Researcher: The target is translation initiation factor IF-3 from Bacillota.

Target sequence: MFTRRFFCGGVIIKELLINEEIRAKDVRLIDAEGNQIGVVPISRALEMANEKKLDLVNISPNANPPVCKILDYGKYRYDSLKKEKESRKNKKL

Starting minibinder: SMSRRARRLYRRNAPRIVALFERYVRAGGGRELPAPIRELVAALRREGLSPDEIANIFTRTLLGDPRFDFISEATQNAFGHLINYIMAQ

The predicted pose of the binder on its target:
Amino acid sequence: MFTRRFFCGGVIIKELLINEEIRAKDVRLIDAEGNQIGVVPISRALEMANEKKLDLVNISPNANPPVCKILDYGKYRYDSLKKEKESRKNKKL
Amino acid sequence: SMSRRARRLYRRNAPRIVALFERYVRAGGGRELPAPIRELVAALRREGLSPDEIANIFTRTLLGDPRFDFISEATQNAFGHLINYIMAQ
């Protein structure tokens, strides 16, 4: 498993590895629509993500091979942070 | 793309997949896959689904449910162990 950690406002924030940060030779690829493409070379997975102007995201680095999904990582991360903030605010009410 | 049969089994099993995986993640997503999940995988195999089709059902279900955030280490670990198990069947 390979993630980054840092503190932001007293919260540990982790990020998934994306695109060229992914170091596996082969990945199990899930396309943007959620279809399992199968095991492909990393270069093909990156090419497919680039064709859709999306990111290749490692969602399970400890799978063998790693499982990667084509998605908009910026949106995914924004949605994740939004849910985290809402959970904390709900505790105050 | 999923077959018509795989799509029906996907819809039929999605609520149970979510419930079982949530319990597994809450328990820490350890290397030992819980028996109910192993039994569900076996049942889907008996329905004639390939490991790839079963992995697709679980992946679509879990990536589509807002309670699972794959930035979470427990979720990443649980999902990886799940996929490794399914693909070995």
């Amino acid at each position: 498993m390979f993630t980054r950690r840092f503190f932001c406002g007293g919260v540990i924030i982790k990020e998934l590895l994306i695109n060229e940060e992914i170091r596996a030779k082969d990945v199990r690829l899930i396309d943007a629509e959620g279809n399992q493409i199968g095991v492909v070379p990393i270069s093909r997975a990156l090419e497919m993500a680039n064709e859709k102007k999306l990111d290749l995201v490692n969602i399970s680095p400890n799978a063998n091979p790693p499982v990667c999904k084509i998605l908009d990582y910026g949106k995914y991360r924004y949605d994740s942070l939004k849910k985290e903030k809402e959970s904390r605010k709900n505790k105050k009410l | 793309s999923m077959s018509r049969r795989a799509r029906r089994l996907y819809r039929r099993n999605a609520p149970r997949i979510v419930a079982l995986f949530e319990r597994y993640v809450r328990a820490g997503g350890g290397r030992e896959l819980p028996a109910p999940i192993r039994e569900l995988v076996a049942a889907l195999r008996r329905e004639g689904l390939s490991p790839d089709e079963i992995a697709n059902i679980f992946t679509r279900t879990l990536l589509g449910d807002p309670r699972f955030d794959f930035i979470s280490e427990a979720t990443q670990n649980a999902f990886g162990h799940l996929i490794n198990y399914i693909m070995a069947q």

Modeller: All structures and binding outcomes here are computed predictions, not measurements.

Researcher: Is the binder change I71E something I'd regret ordering?

Modeller: Probably; predicted binding gets worse. The loop isoleucine rests against target K14, L16 and Y76. Glutamate gains hydrogen bonds to target K14 and Y73 and a salt bridge with R77, but leaves Y76, while binder F70 loses target I59. The polar gains may not repay the lost packing in this setting.

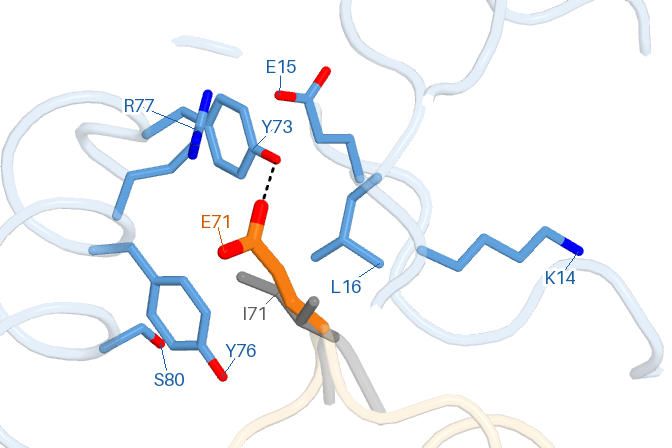
I71E, with the old side chain gray, the new one orange, and target residues including K14, L16, Y73, Y76 and R77 blue. In every panel, a dashed line is a polar contact in that particular model; the discussion ignores those that don't recur across predictions.

Researcher: Back on the starting design, is binding lower or higher after Q76V?

Modeller: Lower, by prediction. In binder helix 4, glutamine touches target P61 and makes a backbone hydrogen bond to S60. Valine keeps P61 and reaches target K14, but the bond disappears, which may contribute.

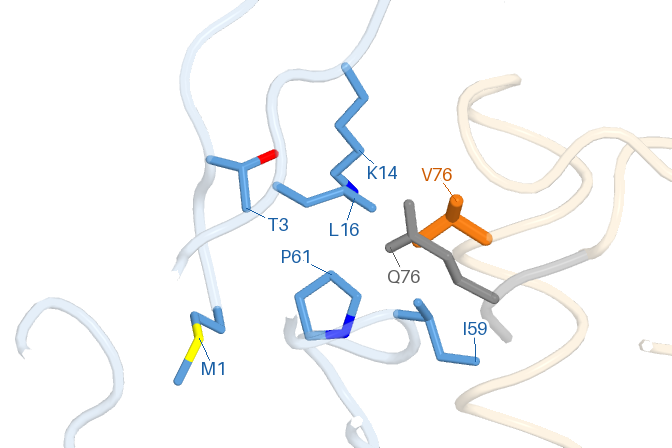
Q76V near target K14, I59 and P61.

Researcher: Is binding gained or reduced with R60G+I83M?

Modeller: Reduced, in the model. Glycine in helix 3 gives up arginine's hydrogen bond to target N35 and may loosen the helix. Methionine in helix 4 keeps target V67 and adds A63, but the binder shifts and loses its backbone bonds to target S60. Either change could be responsible.

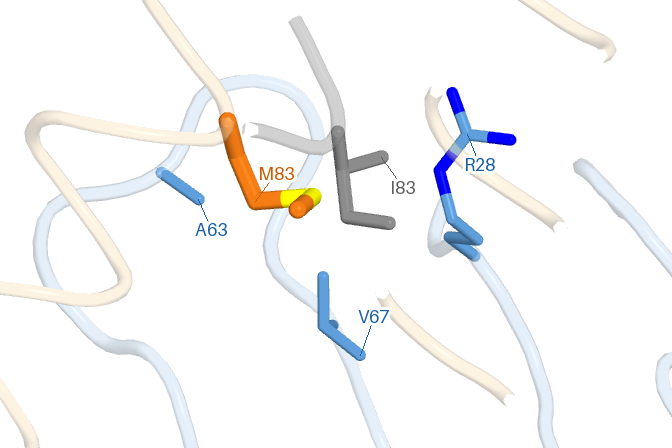
I83M beside target R28, A63 and V67.

Researcher: Will the target be bound less tightly after D69N+G80M?

Modeller: Yes, far less tightly, the prediction says. Loop residue D69 hydrogen-bonds to target S80, and G80 in helix 4 makes a backbone bond to target S60. Methionine may not fit where glycine sits so close, but the new design has no reliable placement to confirm that.

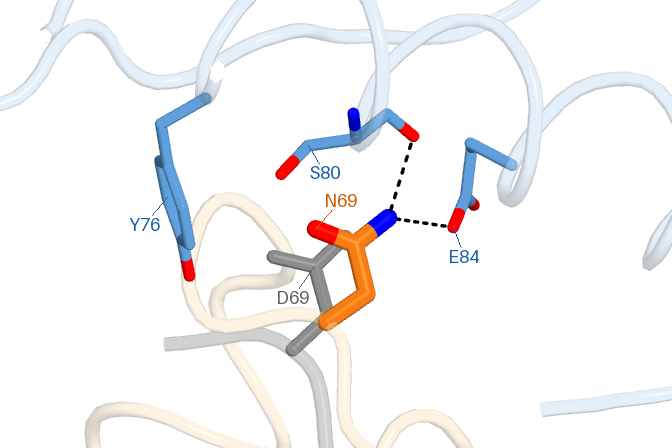
D69N with target Y76, S80 and E84.

Researcher: Tell me plainly whether E73L+N84T helps or harms binding.

Modeller: It harms predicted binding severely. In helix 4, E73 forms salt bridges with target R5 and K14, while N84 hydrogen-bonds to the target backbone at N62 and N64. Leucine has no charge and threonine has less reach, but the resulting complex is too uncertain to show what matters.

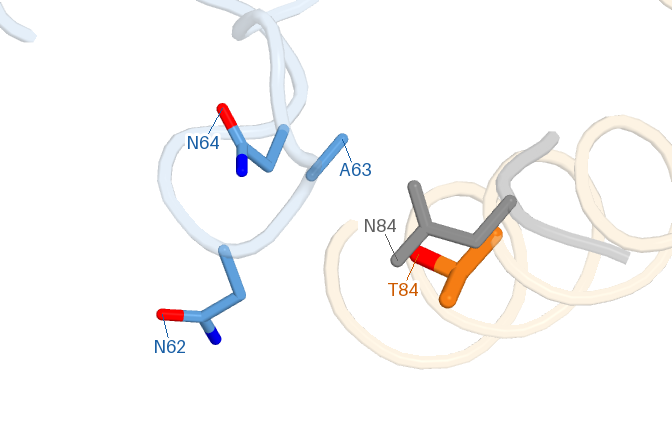
N84T next to target N62, A63 and N64.

Researcher: Would I regret ordering I71A?

Modeller: Probably; binding is expected to weaken. Alanine keeps target K14 but loses L16 and Y76, suggesting that isoleucine's bulk does useful work that a methyl group cannot replace.

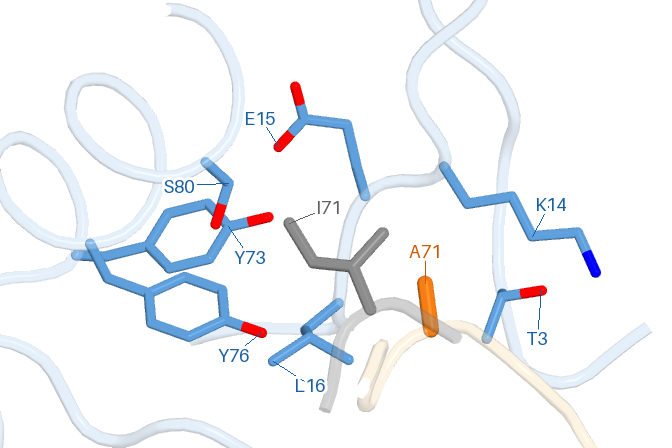
I71A amid target K14, L16 and Y76.

Researcher: Is binding lower or higher after L63Y+N84D?

Modeller: Much lower, as modelled. L63 in helix 3 nestles against target I59 and K69, where tyrosine might be too large. Aspartate at binder position 84 lacks the amide that can donate hydrogen bonds to the target backbone. Both explanations are tentative, since this binder cannot be placed with confidence.

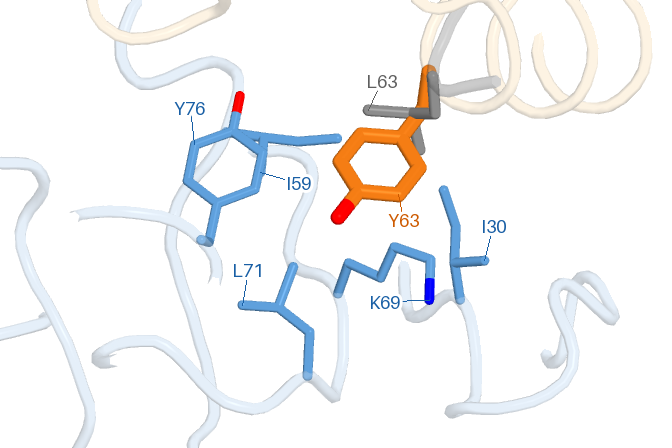
L63Y near target I30, I59 and K69.

Researcher: Is binding gained or reduced with M87A?

Modeller: Gained, by prediction, so this becomes the best design so far. Methionine near the end of helix 4 lies against target R28, which alanine only grazes. Binder D52 trades its salt bridge with R28 for contact with target Q36, and binder T59 reaches target K69. These contacts don't clearly explain the gain.

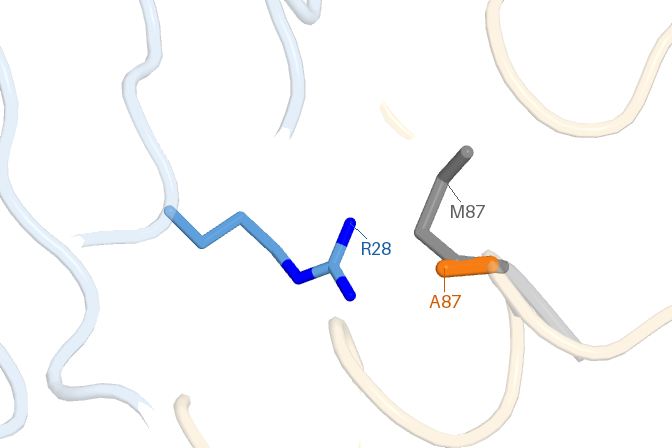
M87A beside target R28, with the old binder laid onto the new pose.

Researcher: With M87A kept, will the target be bound less tightly after R60K+E73D?

Modeller: No, about equally tightly in the model. R60 has no stable partner in this background, whereas lysine bonds to the backbone of target E33. Binder position 73 swaps a hydrogen bond to target N62 for a salt bridge with K14. Both changes preserve charge, perhaps explaining the tolerance. Neither is kept.

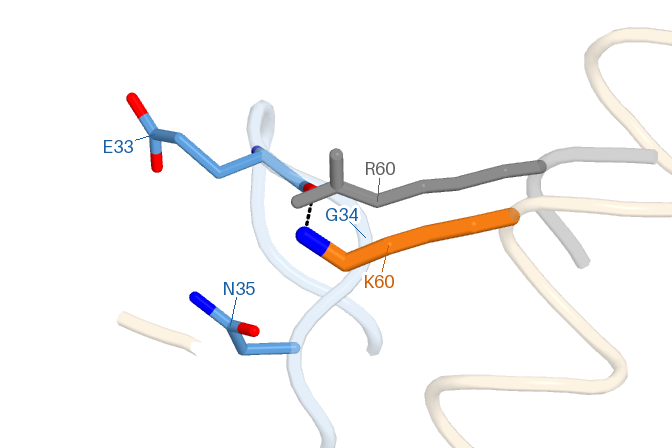
R60K near target E33, G34 and N35.

Researcher: Plainly, does L33P+I71E help or harm?

Modeller: It helps predicted binding, and both changes join M87A. Binder loop position 33 has no lasting target contact before or after. Glutamate keeps target K14 and adds a backbone hydrogen bond to it, but loses E15, L16 and R77. Binder T59 and R60 gain bonds to target Q36 and N35, respectively. Since I71E alone does worse on the starting design, proline or the M87A background may make the difference.

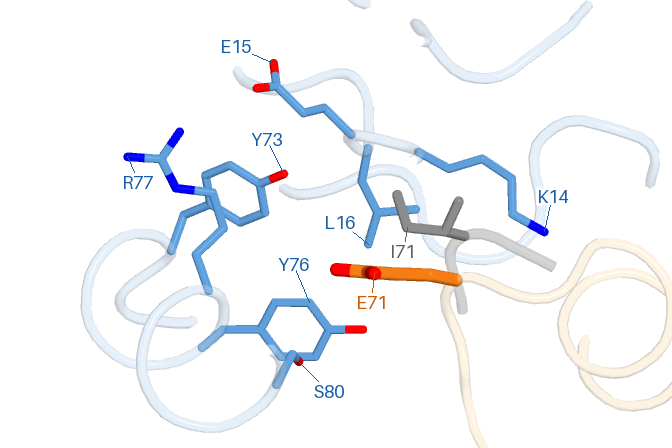
I71E among target K14, E15, L16 and R77.

Researcher: Is adding G30A something I'd regret?

Modeller: Not really; computed binding is essentially unchanged. Neither residue at this binder loop position steadily touches the target, which fits that result. Glycine stays.

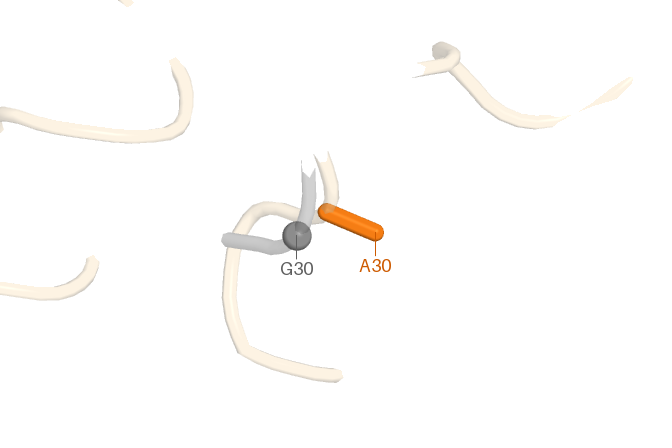
G30A, with no target residue close enough to draw.

Researcher: Is binding lower or higher after D52F+N77L?

Modeller: Far lower, by prediction. Phenylalanine in helix 3 touches target Q36, as aspartate does. Leucine in helix 4 still meets target N62 but cannot reproduce asparagine's hydrogen bond. Binder N56 also loses a bond to Q36, and E71 loses target K14. These polar patches may suit hydrophobic replacements poorly, though neither change is isolated.

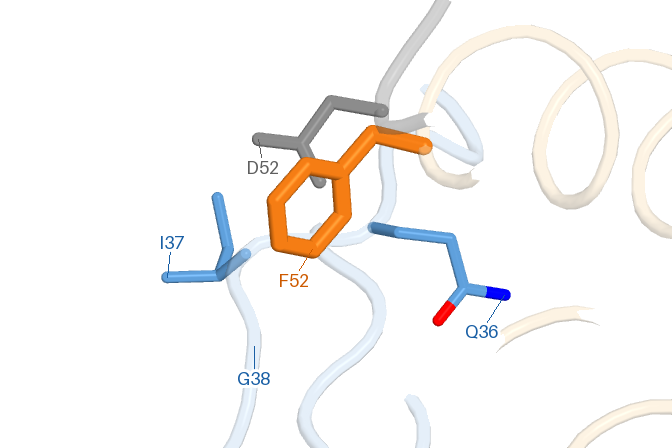
D52F alongside target Q36, I37 and G38.

Researcher: Is binding gained or reduced with T59S?

Modeller: Reduced, in the model. Threonine in helix 3 both leans on target I30 and hydrogen-bonds to Q36. Serine bonds to the backbone of target G34 instead, and binder L63 loses target I59. Threonine's extra methyl probably helps seat the helix on this hydrophobic patch.

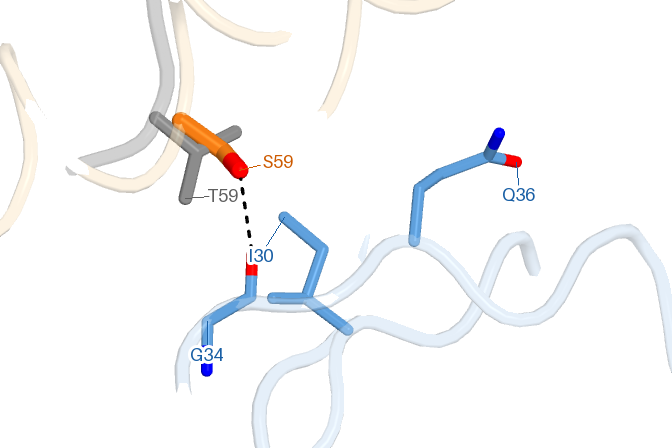
T59S with target I30, G34 and Q36.

Researcher: Will the target be bound less tightly after P66D+E71Y?

Modeller: No, more tightly, the prediction says, and both loop changes are kept. Proline only brushes target K83, while aspartate lies against it and forms a salt bridge. Tyrosine extends beyond target K14 to E15, L16, Y76 and S80, and hydrogen-bonds to Y73. Charge pairing and the ring's broad surface could each contribute.

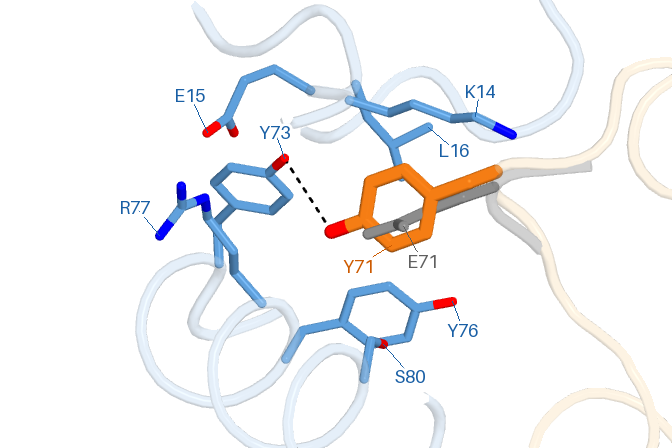
E71Y among target K14, E15, L16, Y73, Y76 and S80.

Researcher: Tell me plainly whether F79M+A87N helps or harms.

Modeller: It harms predicted binding relative to the best design so far. F79 in helix 4 covers target I30 and I59, while methionine touches S60 instead. Asparagine adds a bond to the backbone of target N64, but the binder shifts, with helix 3 trading contacts at target Q36 for R28. Losing the ring is a plausible cause, though A87N may share the blame.

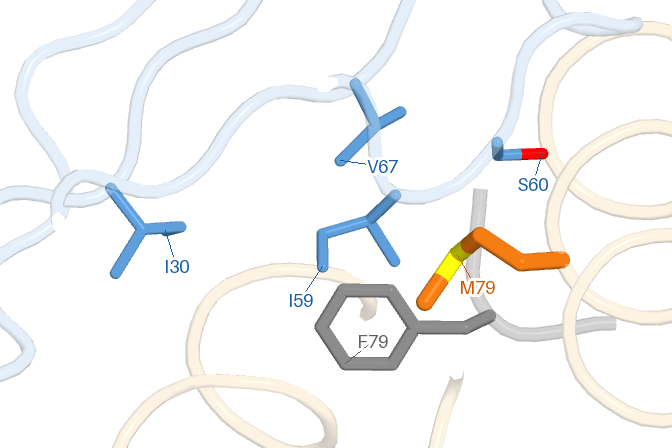
F79M near target I30, I59, S60 and V67.

Researcher: Would I regret ordering N56P?

Modeller: Probably; modelled binding gets worse. Asparagine in helix 3 hydrogen-bonds to both the side chain and backbone of target Q36. Proline merely skims target G34 and N35, and binder D52 and T59 lose Q36 too. Besides removing the amide, proline may distort the helix.

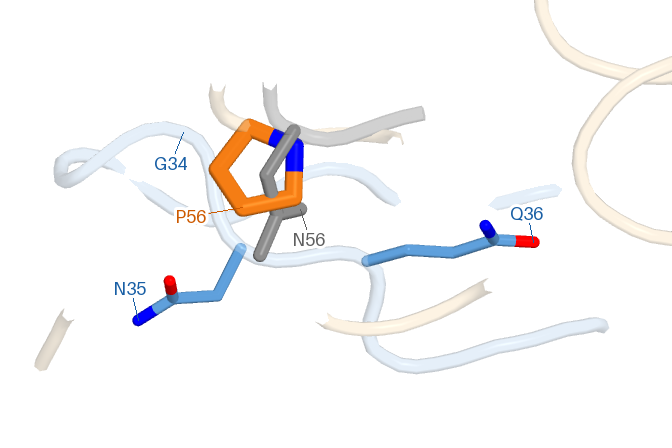
N56P beside target G34, N35 and Q36.

Researcher: Which design is best overall?

Modeller: The one carrying L33P+P66D+I71Y+M87A, which has a confidently modelled interface and is predicted to bind far better than the start.

Final sequence: SMSRRARRLYRRNAPRIVALFERYVRAGGGREPPAPIRELVAALRREGLSPDEIANIFTRTLLGDDRFDFYSEATQNAFGHLINYIAAQ

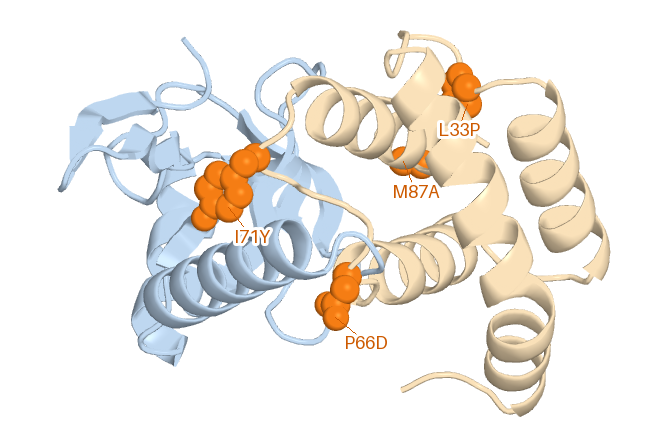
The final complex, with the target pale blue, the binder pale orange and side chains that differ from the start as orange spheres.

Researcher: What does this target want from a binder?

Modeller: The predictions favor a hydrophobic centre bordered by hydrogen bonds. Binder T59, L63 and F79 cover target I30 and I59, and even trimming threonine to serine costs. In helix 3, N56 and T59 supply polar groups for target Q36. In helix 4, they favor glutamine at 76 and a small glycine at 80 beside target S60, with asparagines at 77 and 84 bonding to the target loop from N62 to P65.

In the binder's connecting loop, they favor aspartate at 66 facing target K83, together with tyrosine at 71 spanning target K14, L16 and Y76. Alanine is preferred to methionine at binder position 87, while the role of P33 remains unclear.

They argue against proline at binder position 56, alanine at 71 and valine at 76. Added bulk at 63 or 80, hydrophobic replacements at 52, 73 or 77, and replacing F79 or N84 also look risky, though that evidence comes only from paired changes.